Side-chain changes in a nanobody designed against a phosphopantetheine-binding protein

The target is a phosphopantetheine-binding protein from Actinomycetes: MERQDLRSVVVAAVTDVLAEEPVDDDAADLREQGMTSVEMVSLLMALEDELGIAIPDDLLDPQNFASLERIVATVSPLVAR

The starting nanobody, numbered sequentially along its chain, is: QVQLVESGGGLVQPGGSLRLSCAASGISSDGNIMGWYRQAPGKQRELVARSFNPDNTRYADSVKGRFTISRDNDKSTVYLQMNSLKPEDTAVYYCNIVAFYDGSWGSEVSWGQGTQVTVSS

Predicted structure:
């Protein structure tokens, strides 16, 4: 999967979970846009479904999902088969 | 927070059923994911089933339609109902919990000790 396509999937998943588009800054803190543990669990479900992956337990650190760029960096190796 | 207690493993014939239980105590997290993993000799540990919440579950392709993960809302207990068991399901089964904490924006991963499931004639 191309990096551009991966970012698009991540943006779509975050938009669905937060019920609004993330701000146009990939480093922006998603917690400031309403992401808590509840939303993050929903995001993890969405990412696993859309990407066809299982995120390892040792990567289920909330810091890895704190921004669009962090999420992309976290899942990128998992889709690079 | 401290203990995951697994039960329900054992020896069963092909086509049989087992129900695994994992009782979690001391959980005070803001959110959590509970799951079952298995590891056969000489293989990597693999995800079997994951419960994000009572309504949202995921399964490894090899167990879909045969295994069901569920949660007891009142007791923080997760179950794995295993039907139509095959010799290939022979493994040590581990439960785990990934607990999330909003205050610290952190997580804690806890594992059970494992329970042996053996499917053999």
């Amino acid at each position: 999967m191309e990096r551009q396509d991966l970012r698009s999937v991540v943006v779509a998943a975050v938009t669905d979970v937060l019920a609004e588009e993330p701000v146009d800054d990939d480093a922006a803190d998603l917690r400031e846009q309403g992401m808590t543990s509840v939303e993050m669990v929903s995001l993890l479900m969405a990412l696993e479904d859309e990407l066809g992956i299982a995120i390892p337990d040792d990567l289920l650190d909330p810091q890895n999902f704190a921004s669009l760029e962090r999420i992309v960096a976290t899942v990128s190796p998992l889709v690079a088969r | 927070q401290v203990q995951l207690v697994e039960s329900g493993g054992g020896l069963v014939q092909p086509g049989g059923s087992l129900r695994l239980s994992c009782a979690a105590s001391g959980i005070s997290s803001d959110g959590n994911i509970m799951g079952w993993y298995r590891q056969a000799p000489g293989k990597q540990r693999e995800l079997v089933a994951r419960s994000f919440n009572p309504d949202n579950t995921r399964y490894a392709d090899s167990v879909k339609g045969r295994f069901t993960i569920s949660r007891d809302n009142d007791k923080s207990t997760v179950y794995l109902q295993m039907n139509s068991l095959k010799p290939e399901d022979t493994a040590v089964y581990y439960c785990n919990i990934v607990a999330f904490y909003d205050g610290s924006w952190g997580s804690e991963v806890s594992w059970g000790q494992g329970t042996q499931v053996t499917v053999s004639s």

All structures and binding effects described here come from prediction rather than measurement.

The first mutant, R50Y/D102Q, is a large predicted loss for binding. In the starting design, Arg50 of CDR2 forms salt bridges with target Glu48 and Asp57, while Asp102 of CDR3 hydrogen-bonds to target Ser37. The mutant cannot be placed reliably on the target, and this pairing alone cannot assign the damage to either change. The starting design remains the incumbent.

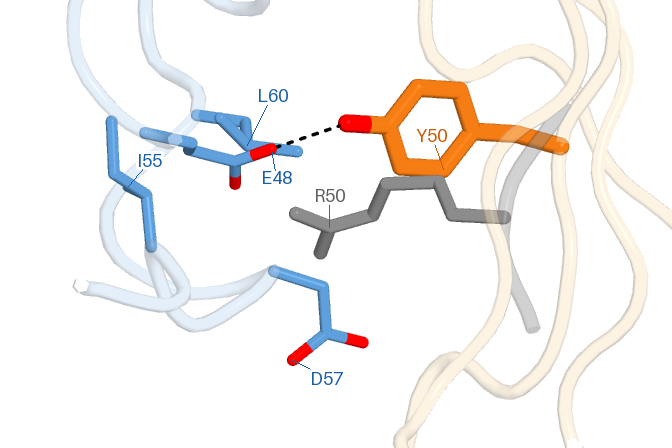
R50Y is shown with the old side chain in gray, the new one in orange, and target Glu48, Ile55, Asp57 and Leu60 in blue. Throughout, dashed lines are the polar contacts of just the one model drawn; the description keeps to bonds found in a majority of the models.

Predicted affinity after V109R stands about level with that of the incumbent. Val109 in CDR3 only grazes target Asp57, whereas arginine rests against it and hydrogen-bonds to its backbone. However, binder Tyr37 and Arg50 lose their interactions with that aspartate, so the new contacts may simply offset the old. The change is not kept.

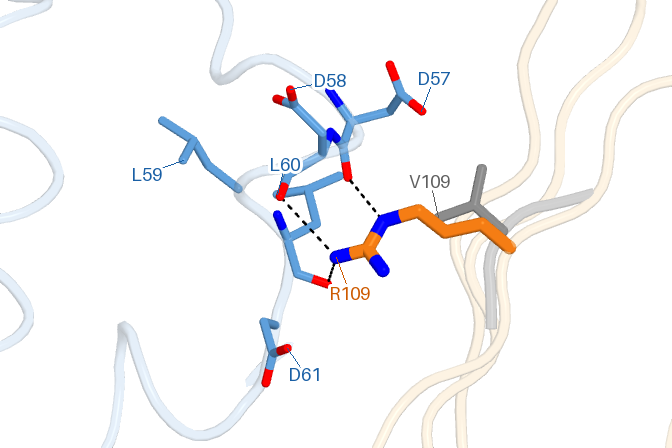
V109R is shown beside the target stretch from Asp57 to Asp61.

According to the prediction, S107N makes the binder no better or worse at holding the target. Asparagine, also small and polar, reproduces this CDR3 serine's hydrogen bond to the backbone of target Leu60 and its contact with Pro62. Some contacts with target Asp57 lapse without evident cost, and serine is retained.

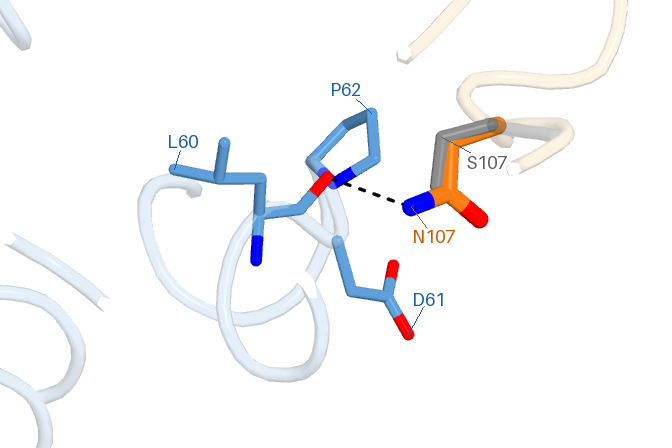
S107N is shown with target Leu60, Asp61 and Pro62.

R50Y alone is a large computed loss for binding, leaving no dependable model of the complex. Binder Arg50 pairs with target Glu48 and Asp57 and hydrogen-bonds to the backbone of Ile55, and a neutral ring probably cannot satisfy this acidic site. This change would suffice to explain the first mutant, leaving the effect of D102Q unknown.

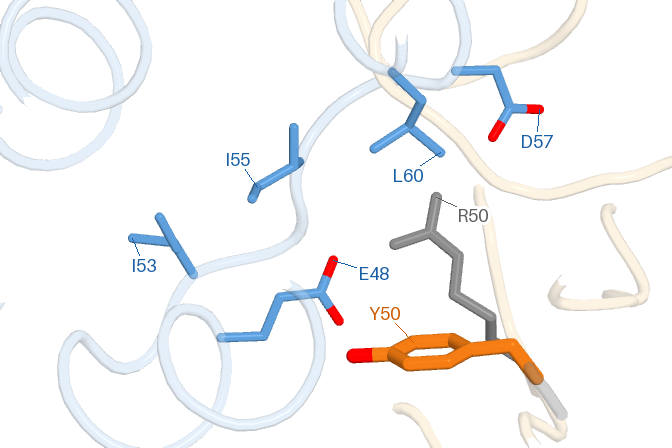
R50Y is laid onto the earlier design's pose, near target Glu48, Ile55 and Asp57.

Modelled affinity after D102S/S107I stands far below that of the incumbent. These CDR3 positions originally hydrogen-bond to target Ser37 and the backbone of Leu60, respectively. Serine is shorter than aspartate and isoleucine has no hydroxyl, so both links may suffer, but no trustworthy structure emerges and the changes cannot be separated.

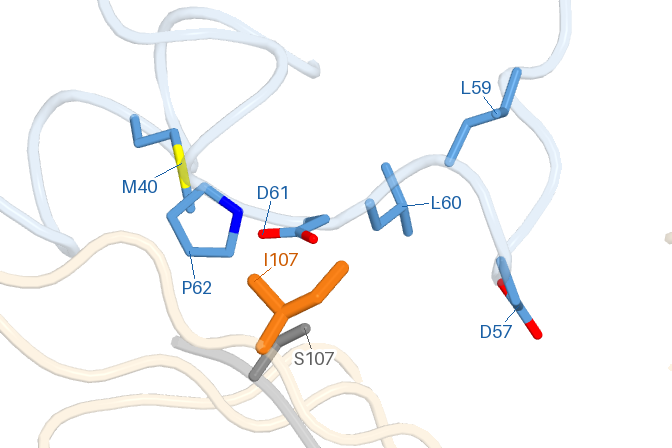
S107I is superimposed on the earlier design's pose, near target Leu60, Asp61 and Pro62.

R58Y/G106W is predicted to make the binder worse at holding the target. Arg58 in CDR2 forms a salt bridge with target Asp49, which tyrosine exchanges for contact with Ala54. In CDR3, tryptophan skims target Pro62 just as glycine does, while neighbouring binder Trp105 loses its backbone hydrogen bond to target Gln63. Either change could be responsible.

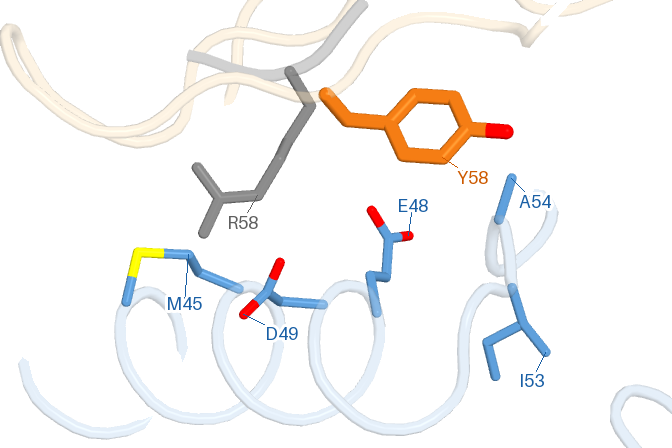
R58Y is shown with target Glu48, Asp49, Ile53 and Ala54.

R50W is a large predicted loss for binding, with no credible bound arrangement. Tryptophan, like tyrosine, puts a bulky, uncharged ring where arginine meets target Glu48 and Asp57. The result strengthens the inference that this site needs a positive charge on a long, flexible side chain.

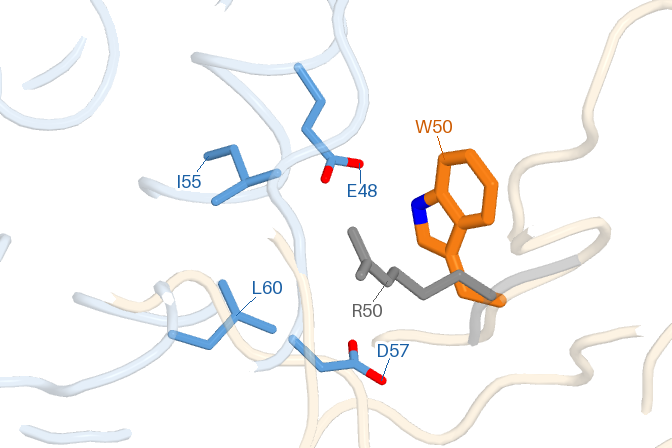
R50W is laid onto the earlier design's pose, with target Glu48, Ile55, Asp57 and Leu60.

Computed affinity after G31V/P54E stands above that of the incumbent. Gly31 in CDR1 scarcely reaches target Ser37, whereas valine lies against both Ser37 and Val38, although binder Phe100 loses contact with target Val41. Position 54 in CDR2 makes no lasting contact before or after. Added nonpolar packing by valine is thus a plausible cause, though neither change is tested alone. Both are carried forward in the new incumbent.

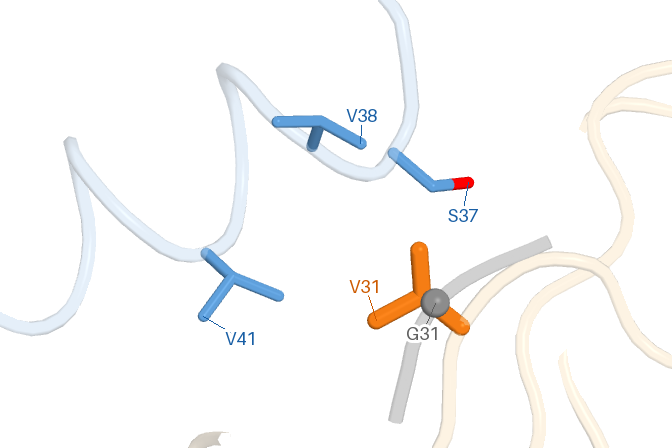
G31V is shown with target Ser37, Val38 and Val41.

According to the prediction, G106S makes the binder better at holding the target. Glycine and serine at this CDR3 position both merely brush target Pro62, and elsewhere binder Arg58 loses a salt bridge with target Glu48. The contacts do not explain the improvement. Ser106 joins Val31 and Glu54 in the incumbent.

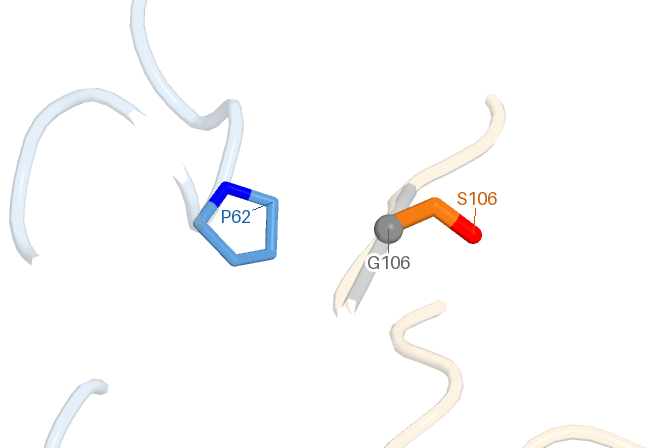
G106S is shown beside target Pro62.

R58H/V98I is a modelled loss for binding. Histidine gives up the arginine's salt bridge with target Asp49 for a hydrogen bond to Glu48 and contact with Ala54. In CDR3, isoleucine meets target Asp57 and Leu60 as valine does. The lost charge pair is the more visible difference, but the extra bulk could also matter.

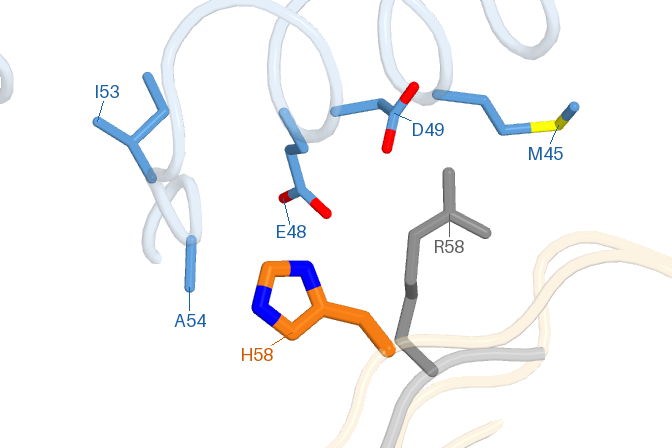
R58H is shown with target Glu48, Asp49 and Ala54.

Expected affinity after W105S stands below that of the incumbent. Trp105 in CDR3 spreads across target Arg31, Met35, Thr36, Pro62 and Gln63, with hydrogen bonds to the Pro62 backbone and to Gln63. Serine hardly reaches this surface. Binder Asp102 and Ser107 gain hydrogen bonds, but these apparently cannot replace the broad ring.

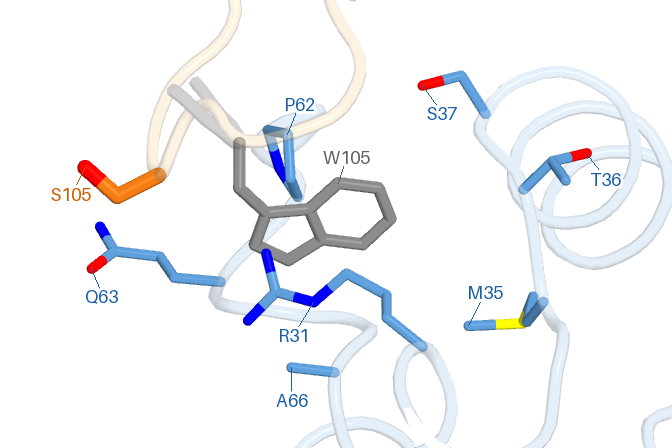
W105S is shown with target Arg31, Met35, Thr36, Pro62 and Gln63.

In the prediction, F52W makes the binder worse at holding the target. Both rings at this CDR2 position lie against target Val41 and Met45, and binder Arg58 even regains its salt bridge with target Glu48. The contacts offer no clear cause, although the larger ring may fit less comfortably against the helix.

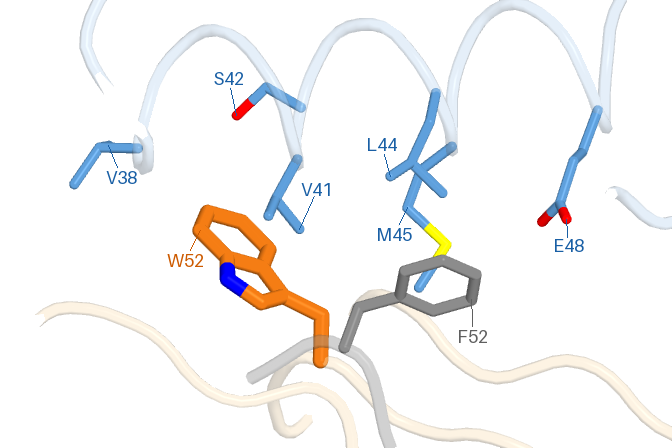
F52W is shown with target Val41, Leu44, Met45 and Glu48.

W105L is a predicted loss for binding. Of the tryptophan's partners on the target, leucine keeps only Arg31, and binder Ser107 no longer rests on target Pro62. Together with the serine mutant, this suggests that hydrophobicity is insufficient and that the site favors the indole's breadth and hydrogen-bond donor.

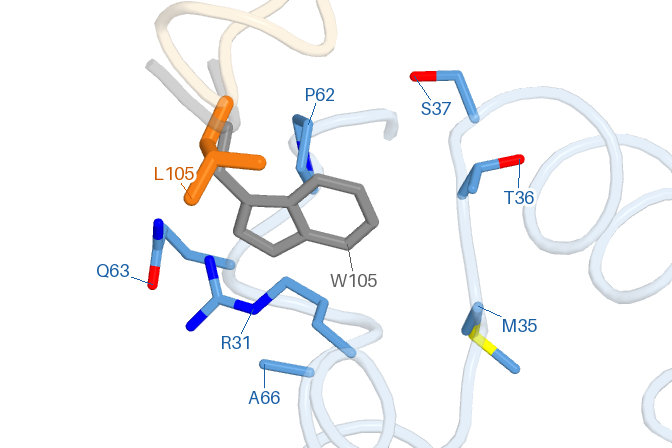
W105L is shown with target Arg31, Met35, Thr36, Pro62 and Gln63.

Computed affinity after V98T/F100G stands far below that of the incumbent, and the binder's placement becomes uncertain. In CDR3, Val98 normally contacts target Asp57 and Leu60, while binder Phe100 covers target Ser37, Met40, Leu60 and Pro62. Deleting the ring and making the valine position polar probably strips a largely hydrophobic patch of its cover, though each change's share is unknown.

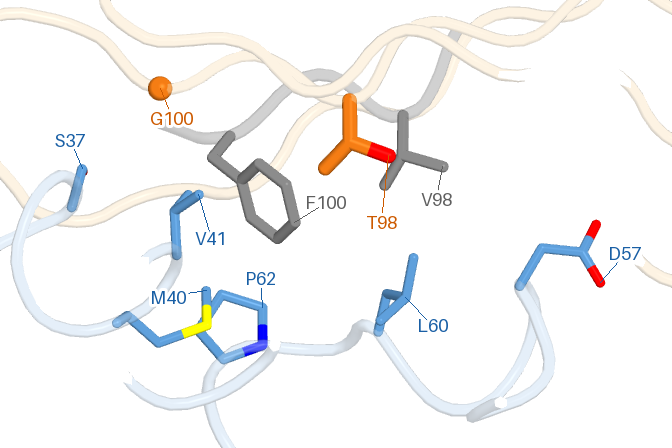
V98T/F100G is shown with target Ser37, Met40, Asp57, Leu60 and Pro62.

R58H alone is predicted to make the binder worse at holding the target. Histidine again trades the salt bridge with target Asp49 for contacts with Glu48 and Ala54, and extra packing by binder Val31 and Phe52 does not compensate. A loss therefore occurs without V98I, perhaps because histidine is shorter than arginine and mostly neutral.

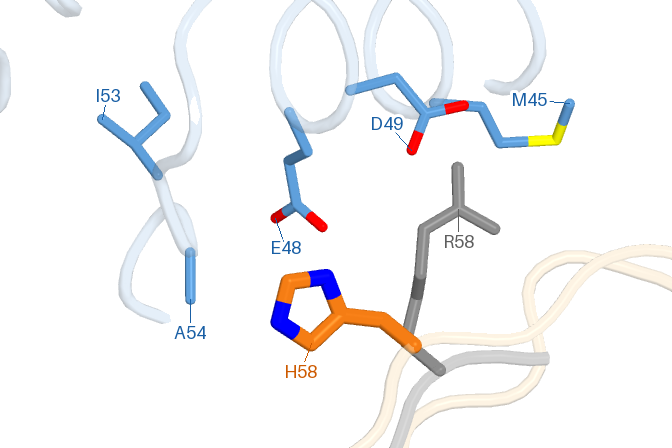
R58H is shown among target Met45, Glu48, Asp49, Ile53 and Ala54.

R50H/F100L is a computed loss for binding. Histidine hydrogen-bonds to target Glu48 but lacks the arginine's salt bridges and its bond to the Ile55 backbone. Leucine keeps the phenylalanine's contacts with target Ser37, Met40 and Pro62 but misses Leu60. Each appears to be a partial substitute, and their separate costs remain unresolved.

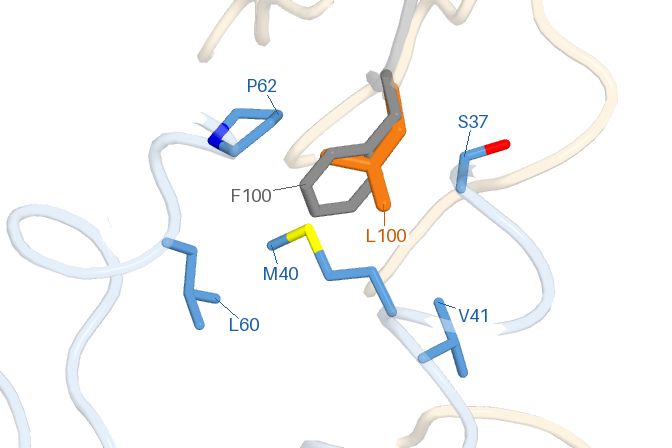
F100L is shown with target Ser37, Met40, Leu60 and Pro62.

Predicted affinity after R58Y alone stands below that of the incumbent. The salt bridge with target Asp49 disappears, and tyrosine finds no stable partner. Since histidine also falls short, this position seems to need a positive charge that can reach the target's acidic side chains.

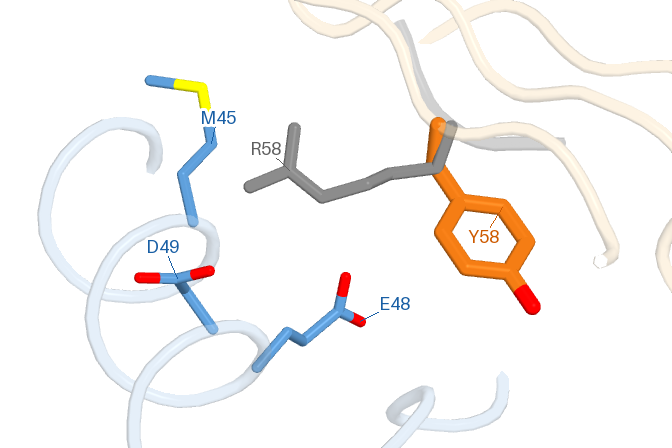
R58Y is shown with target Met45, Glu48 and Asp49.

According to the prediction, F52V makes the binder worse at holding the target. Valine still touches target Val41 and Met45, so the identity of the partners does not explain the loss. A small branched side chain presumably covers less of them than a phenyl ring does.

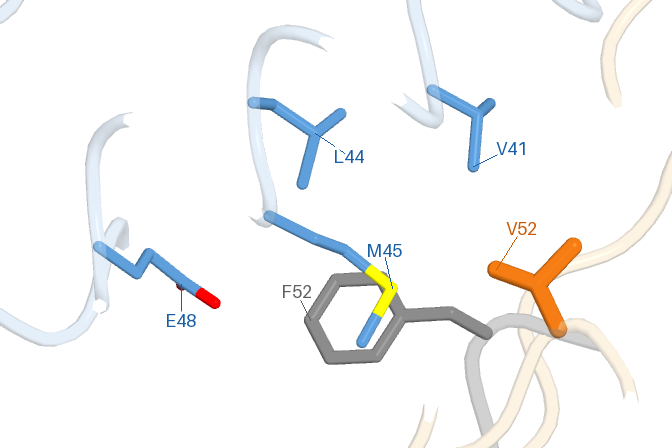
F52V is shown with target Val41, Leu44, Met45 and Glu48.

F52Y is a predicted gain for binding. Tyrosine preserves the ring's contacts with target Val41 and Met45, extends them to Leu44 and Glu48, and hydrogen-bonds to Glu48. Meanwhile, binder Arg58 shifts its salt bridge from target Asp49 to Glu48. Given the losses with valine and tryptophan, a single ring seems to suit this helix, with the hydroxyl serving its acidic edge. The change is kept.

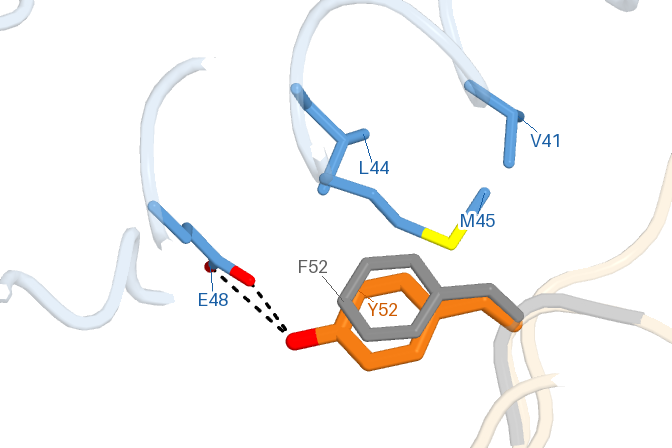
F52Y is shown with target Val41, Leu44, Met45 and Glu48.

The best design overall carries G31V/F52Y/P54E/G106S, has a confidently modelled interface, and is predicted to bind far better than the starting nanobody. Its sequence is: QVQLVESGGGLVQPGGSLRLSCAASGISSDVNIMGWYRQAPGKQRELVARSYNEDNTRYADSVKGRFTISRDNDKSTVYLQMNSLKPEDTAVYYCNIVAFYDGSWSSEVSWGQGTQVTVSS

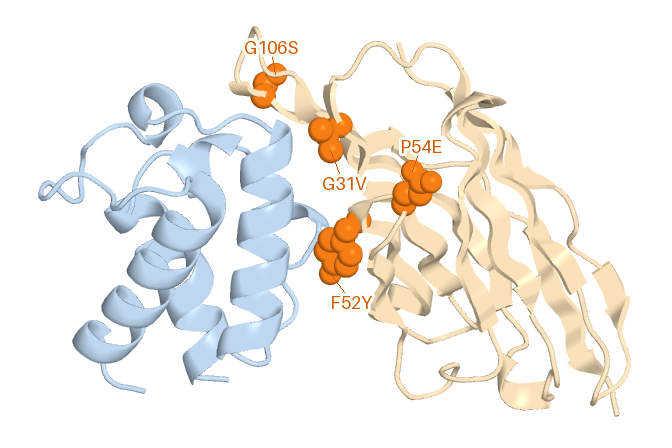
The whole final complex is shown with the target in pale blue, the binder in pale orange, and the side chains changed by G31V/F52Y/P54E/G106S as orange spheres.

Taken together, the predictions favor a binder that meets the target's acidic residues with long, positive side chains. Binder Arg50, between target Glu48 and Asp57, is the clearest case, and binder Arg58 plays a similar part near target Glu48 and Asp49. The adjoining surfaces favor rings of matched size: tyrosine at binder position 52 against target Val41, Leu44 and Met45, tryptophan at 105 between target Arg31 and Pro62, and probably phenylalanine at 100 over target Met40 and Leu60, although that position is changed only in pairs.

Around these anchors, the predictions support keeping the hydrogen bonds of binder Asp102 and of a small polar residue at 107. They also favor binder Val31, tested only alongside Glu54, and Ser106, whose benefit is unexplained. They argue against replacing either arginine with an aromatic side chain, shrinking the residues at 52 or 105, or enlarging 52 to tryptophan. New contacts that merely displace existing ones, as around target Asp57, bring no expected gain in affinity.